The target is the growth inhibitor PemK from the Parcubacteria group, possibly a single domain of it. The binding site spans strands, neighbouring loops and a helix, and the binder is a 72-residue minibinder with three helices.

Target sequence: MRKAVNVPNEQDFAMWNNQKINIHSHITRNFYKVREIRWCALGVNIRYEQNGKGGTHQRPVIIFRGFSKEVCWILPLTTSIKKNPYHKLIGVVEGKVSYVILSQIRLIDTKRLNTKIGIISEDMFNEIRKAIRDLI

Starting binder sequence: MSERERIRQQLKIIMDGADELDKNGGGWLSPKEAIRFARKMGRKMAEYNAEMAAAYRAFERMFERRLEDEQQ

Co-folded model of the target and the binder:
């Protein structure tokens, strides 16, 4: 039997709250570009919504589109395979086969964005956009 | 409404918004444009995802404060 996915506990929420205060108050925004893969402080979220990993509560994301220097849409990545139509294979990211989670496209303040991991090809980005449209 | 249908509607709203931005030349929005866009997106999203709709309204308020600060 496969192990259940970890669900955040009260300590995870408390730690994330302190990190949010730091992000809100102190972090200088980095420049970003569409199609970049970035570490992103997604934090601790409700139940099975995608969370950041580890003590920093970060997860790789693809920058889908920006409005301004302050606001953009992102798509989180996962290395886990799930039984639903919302995961799309995108290739190898930091040595791991990775999927984008189309259903969890999210609006963020760009203060959440950290280190650039890379950039996906224009062809793959177009495939992601098509995959989202095919779900509509 | 099913979870699947709710997700579909959210994705449609977002993709329609992205298309609108693409027609605008792909650059960043001015503060006034961002206010209008965020307001419109928040209104459309409200039926399907209250948390995301609230995020759009929060960003609307952020852009309003920026505009006020620039005008002194």
């Amino acid at each position: 039997m496969r192990k259940a996915v970890n669900v955040p506990n009260e300590q995870d929420f408390a730690m994330w709250n302190n990190q949010k205060i730091n992000i809100h108050s102190h972090i200088t925004r980095n420049f970003y570009k569409v199609r970049e893969i970035r570490w992103c402080a997604l934090g601790v979220n409700i139940r099975y919504e995608q969370n950041g990993k580890g003590g920093t509560h970060q997860r790789p994301v693809i920058i889908f589109r920006g409005f301004s220097k302050e606001v953009c849409w992102i798509l989180p990545l996962t290395t886990s395979i799930k039984k639903n139509p919302y995961h799309k294979l995108i290739g190898v990211v930091e040595g791991k086969v990775s999927y984008v989670i189309l259903s969890q496209i999210r609006l963020i303040d760009t203060k959440r964005l950290n280190t650039k991991i890379g950039i996906i090809s224009e062809d793959m980005f177009n495939e992601i956009r098509k995959a989202i449209r095919d779900l509509i | 409404m099913s979870e699947r249908e709710r997700i579909r509607q959210q994705l449609k709203i977002i993709m329609d918004g992205a298309d609108e931005l693409d027609k605008n030349g792909g650059g960043w929005l001015s503060p006034k444009e961002a206010i209008r866009f965020a307001r419109k997106m928040g209104r459309k999203m409200a039926e399907y995802n209250a948390e995301m709709a609230a995020a759009y309204r929060a960003f609307e308020r952020m852009f309003e404060r920026r505009l006020e600060d620039e005008q002194q």

Every structure here, and every rise, fall or lack of change in binding, is estimated by computation rather than measured. Each variant is compared with the working design, the best so far, which is initially the starting binder.

What happens with L11Q+Y56S, in the first and third helices? Computed binding goes down sharply. The binder's Leu11 packs against the target's Ile132, Leu135 and Ile136, while Tyr56 hydrogen-bonds to target Trp73 and rests on Leu107. Glutamine is polar for that greasy patch, and serine probably too short to replace the ring. The variant has no reliable pose, so these explanations are inferences.

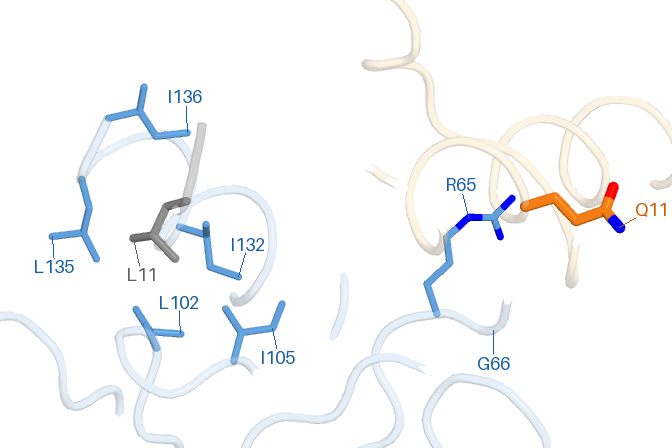
L11Q overlaid on the working design's pose near target Ile132, Leu135 and Ile136, with the old side chain gray, the new one orange and target residues blue. Dashes in these pictures mark polar contacts in a single prediction; the text follows the consensus of the predictions, so the two can differ.

How does D19Q+D22W fare? It takes computed binding far down. The binder's Asp19 forms salt bridges with target Arg129 and Arg133, and Asp22 forms one with Arg65. Removing both negative charges plausibly costs these pairings, though the new side chains cannot be placed with confidence.

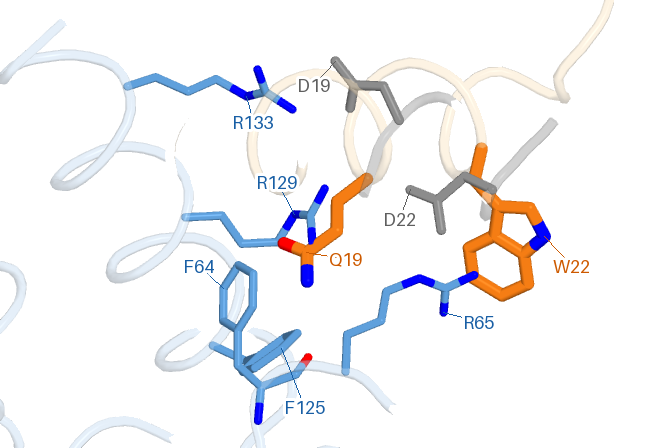
D19Q+D22W overlaid near target Arg65, Arg129 and Arg133.

And F37N+E51K, in the second and third helices? Again computed binding drops steeply, with no dependable pose. The binder's Phe37 lies against target Phe67 and Trp73, aromatic packing that a small, polar asparagine would struggle to supply. Lys51 should relieve the repulsion between binder Glu51 and target Glu49, but any benefit is hidden in the pair.

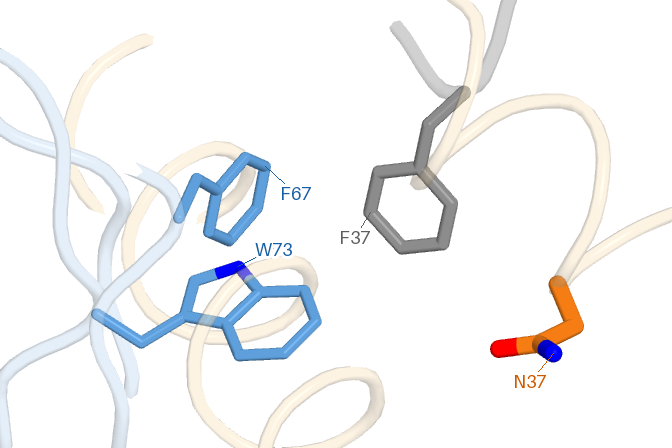
F37N overlaid near target Phe67 and Trp73.

What does L11E+I14V do to the first helix? Computed binding falls a long way, and the pose becomes uncertain. Glutamate would put a charge on the hydrophobic patch under binder Leu11. Valine is one carbon smaller than Ile14, which touches target Trp73 and Ile105, so packing may loosen there too.

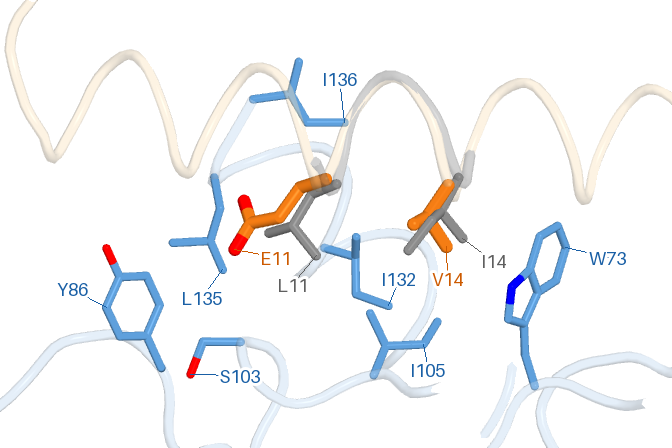
L11E+I14V overlaid near target Trp73, Ile105, Ile132, Leu135 and Ile136.

Where does D22W+F37Y lead? It leads to a large fall in computed binding and no trustworthy pose. Tyrosine keeps the ring that meets target Phe67 and Trp73, adding only a hydroxyl, but tryptophan cannot form the salt bridge to Arg65. Either substitution could be responsible.

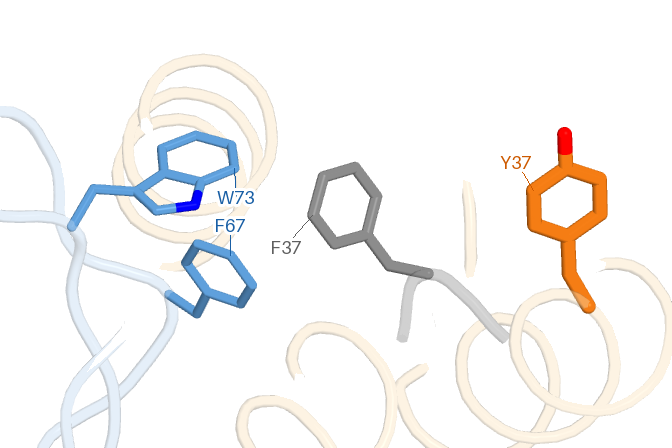
F37Y overlaid near target Phe67 and Trp73.

What about L29Q+A55V, in a loop and the third helix? Computed binding goes down heavily. The binder's Leu29 makes a backbone hydrogen bond with target Phe67, which glutamine could also make, and Ala55 only grazes target Leu107. With no settled pose, these contacts leave the drop unexplained.

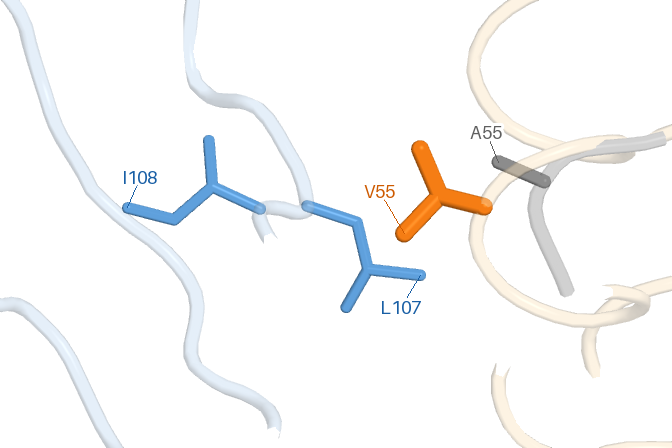
A55V overlaid near target Leu107 and Ile108.

How does the first helix take K12Q+L21F? Computed binding is much lower, and the binder's position is unclear. Its Lys12 leans on target Ile136, and Leu21 on Arg65 and Phe67. A wider, stiffer phenylalanine may crowd that spot, although losing the lysine could also matter.

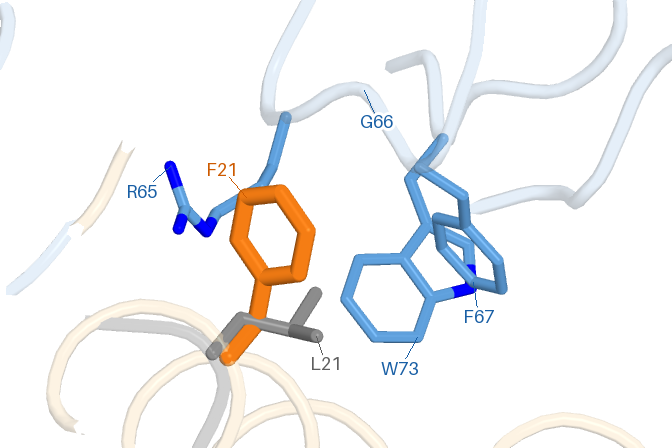
L21F overlaid near target Arg65, Phe67 and Trp73.

What if the pair is L21F+D22N? Computed binding plunges here too, without a firm pose. Asparagine keeps the shape of binder Asp22 but lacks the charge that pairs with target Arg65. Phenylalanine is shared with the previous variant, so the two effects cannot be separated.

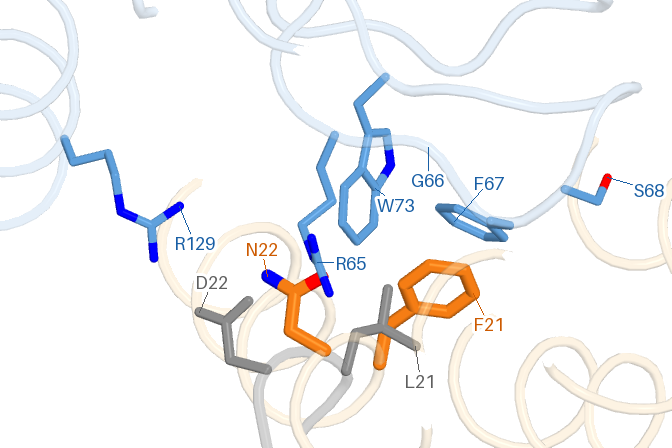
L21F+D22N overlaid near target Arg65, Phe67 and Trp73.

What comes of A18Y+F59S? The result is a steep decline in computed binding and no credible pose. The binder's Ala18 sits against target Trp73, where a rigid tyrosine may not fit. Serine also removes the Phe59 ring that covers target Val71, Leu107, Ile108 and Asp109.

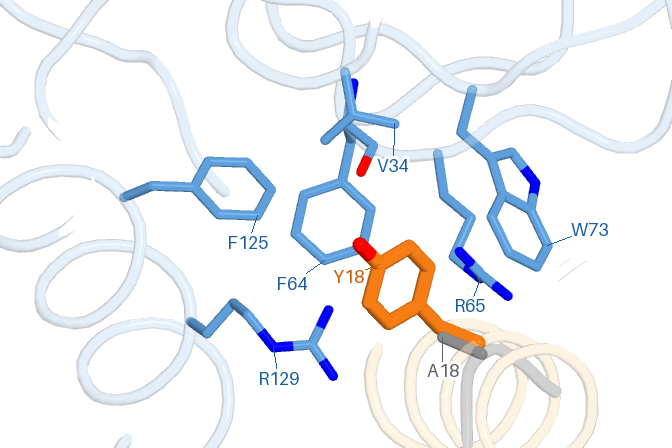
A18Y overlaid near target Phe64, Arg65 and Trp73.

How about F37D+M62Q? Computed binding goes far down, again without a convincing pose. Aspartate would bring a charge against target Phe67 and Trp73, probably a poor exchange for a ring. Glutamine replaces binder Met62, which packs on target Glu70, and its share is unknown.

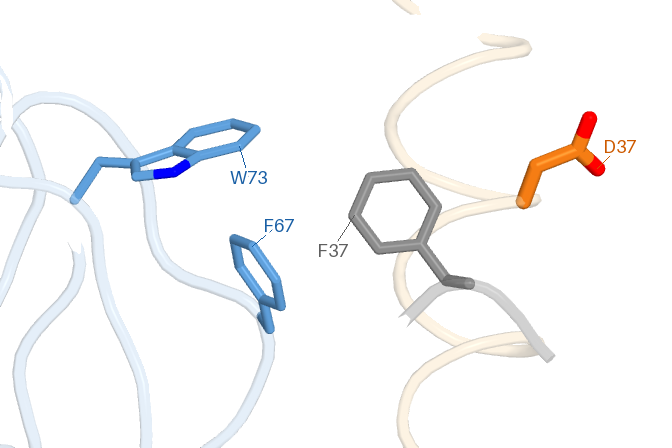
F37D overlaid near target Phe67 and Trp73.

What does A18M+F59Y bring? Computed binding goes up, and this becomes the working design. Where alanine touches only target Trp73, Met18 also reaches Phe64 and Arg65, its flexible chain perhaps fitting where tyrosine might not. Tyr59 keeps the packing on target Val71, Leu107 and Ile108 and adds a hydrogen bond to the backbone of Asp109. Both look useful, but neither is tested alone.

Elsewhere, binder Trp28 gains contact with target Phe31, and binder Phe63 with Phe67. Binder Leu21 and Met41 lose contact with Phe67 and Trp73 respectively, and binder Glu51 no longer sits close to target Glu49.

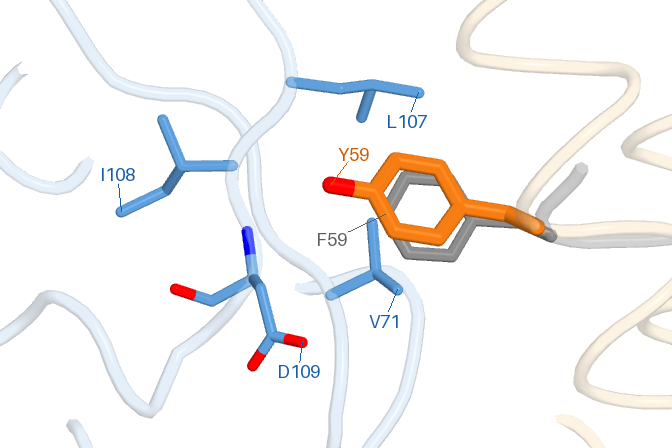
F59Y beside target Val71, Leu107, Ile108 and Asp109.

What is the effect of M62H+R66K, in the third helix? Computed binding holds about level, so the working design stays. The binder's His62 only brushes target Glu70, which methionine packs against. Lys66 gives up arginine's packing on Glu70 but keeps the salt bridge, suggesting that either positive side chain serves.

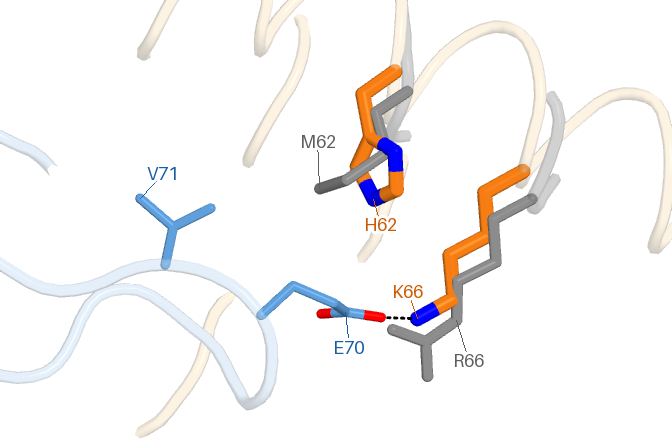
M62H+R66K beside target Glu70 and Val71.

What follows from W28T+M52A, in the loop and third helix? Computed binding rises, and both substitutions are carried forward. The binder's Trp28 packs on target Phe31, Tyr32, Ser68 and Lys69 and hydrogen-bonds to Tyr32, while Met52 skims Ile105. Neither replacement keeps a steady target contact, and the backbone hydrogen bond from binder Leu29 to Phe67 disappears. The contacts do not explain the gain, though smaller side chains might let the binder settle more easily.

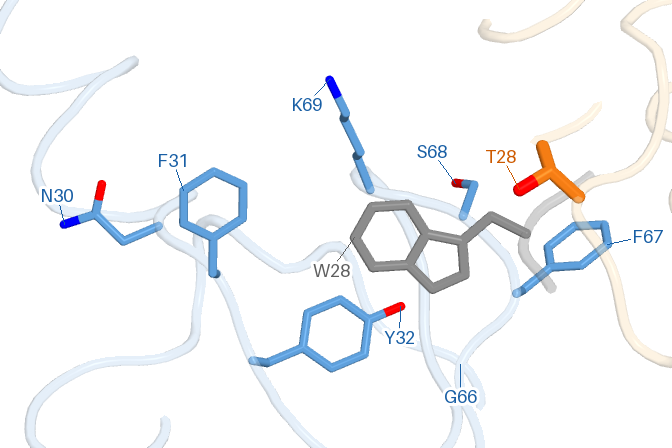
W28T near target Phe31, Tyr32, Ser68 and Lys69.

How does I7Y+D19W compare? It sends computed binding down sharply and is set aside. The binder's Tyr7 packs on target Tyr86 and Ser103, as isoleucine does. Trp19, however, loses aspartate's salt bridge to Arg133 and finds no lasting partner. Binder Met15 also leaves Arg133, and Arg8 loses its hydrogen bond to the backbone of target Ile136. The missing charge is a likely cause, though tyrosine's bulk could contribute.

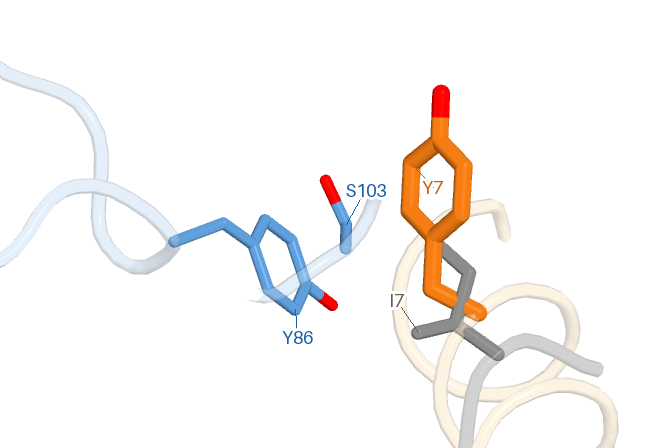
I7Y beside target Tyr86 and Ser103.

What happens under F63Y+E70M, in the third helix? Computed binding is essentially unchanged, and the variant is not kept. The binder's Phe63 packs on target Phe67 and Ser68, whereas Tyr63 only grazes target Glu70, so that packing seems dispensable. The binder's own position 70 has no steady contact as either residue.

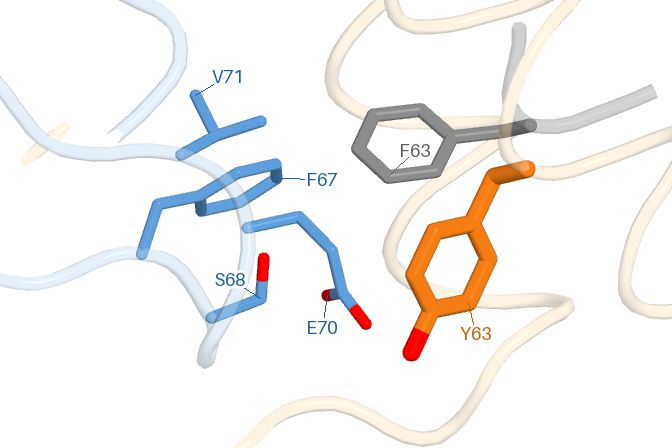
F63Y near target Phe67, Ser68 and Glu70.

And R4K+I7V, early in the first helix? Computed binding stays about the same, as does the working design. The binder's Lys4 touches target Tyr86 as lightly as arginine does, and Val7 still packs on Tyr86 and Ser103, so the smaller side chain appears sufficient.

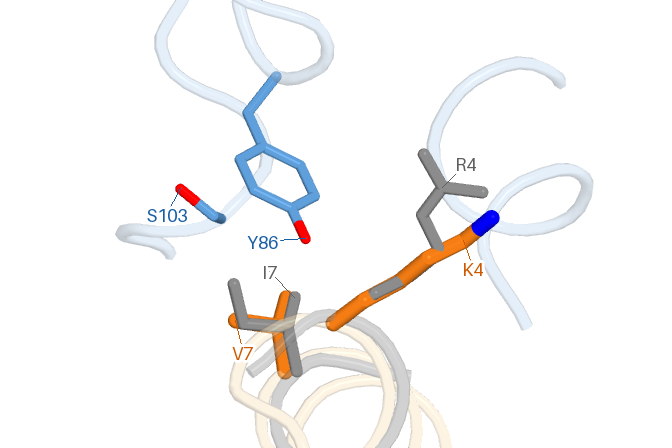
R4K+I7V beside target Tyr86 and Ser103.

The best design overall carries A18M+W28T+M52A+F59Y. Its computed binding is above the starting binder's, and its interface is predicted with confidence.

Final binder sequence: MSERERIRQQLKIIMDGMDELDKNGGGTLSPKEAIRFARKMGRKMAEYNAEAAAAYRAYERMFERRLEDEQQ

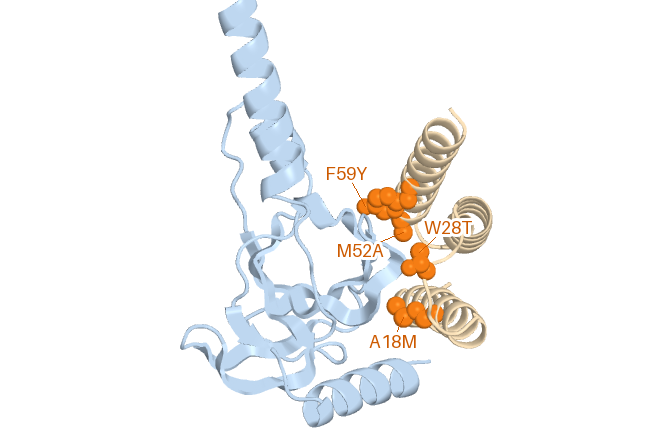
The final complex, with the target pale blue, the binder pale orange and side chains that differ from the start as orange spheres.

The predictions favor a hydrophobic centre, with binder Leu11 and Met15 against target Ile132 and Ile136, and binder Ile14, Met18, Leu21, Phe37 and Tyr56 around target Trp73. They favor flexible methionine at binder position 18 together with tyrosine at 59, whose hydroxyl can reach the backbone of target Asp109. Around this centre, they favor acids at binder positions 19 and 22, facing target Arg133 and Arg65, and accept either arginine or lysine at 66, facing target Glu70. Smaller residues at binder positions 28 and 52 do well together, and 4, 7, 62, 63 and 70 tolerate some change.

Since every variant changes two residues, the cautions are tentative. The predictions argue against polar or charged replacements at binder positions 11 and 37, serine at 56 or 59, new rings at 18 or 21, and removing either acid that pairs with the target's arginines.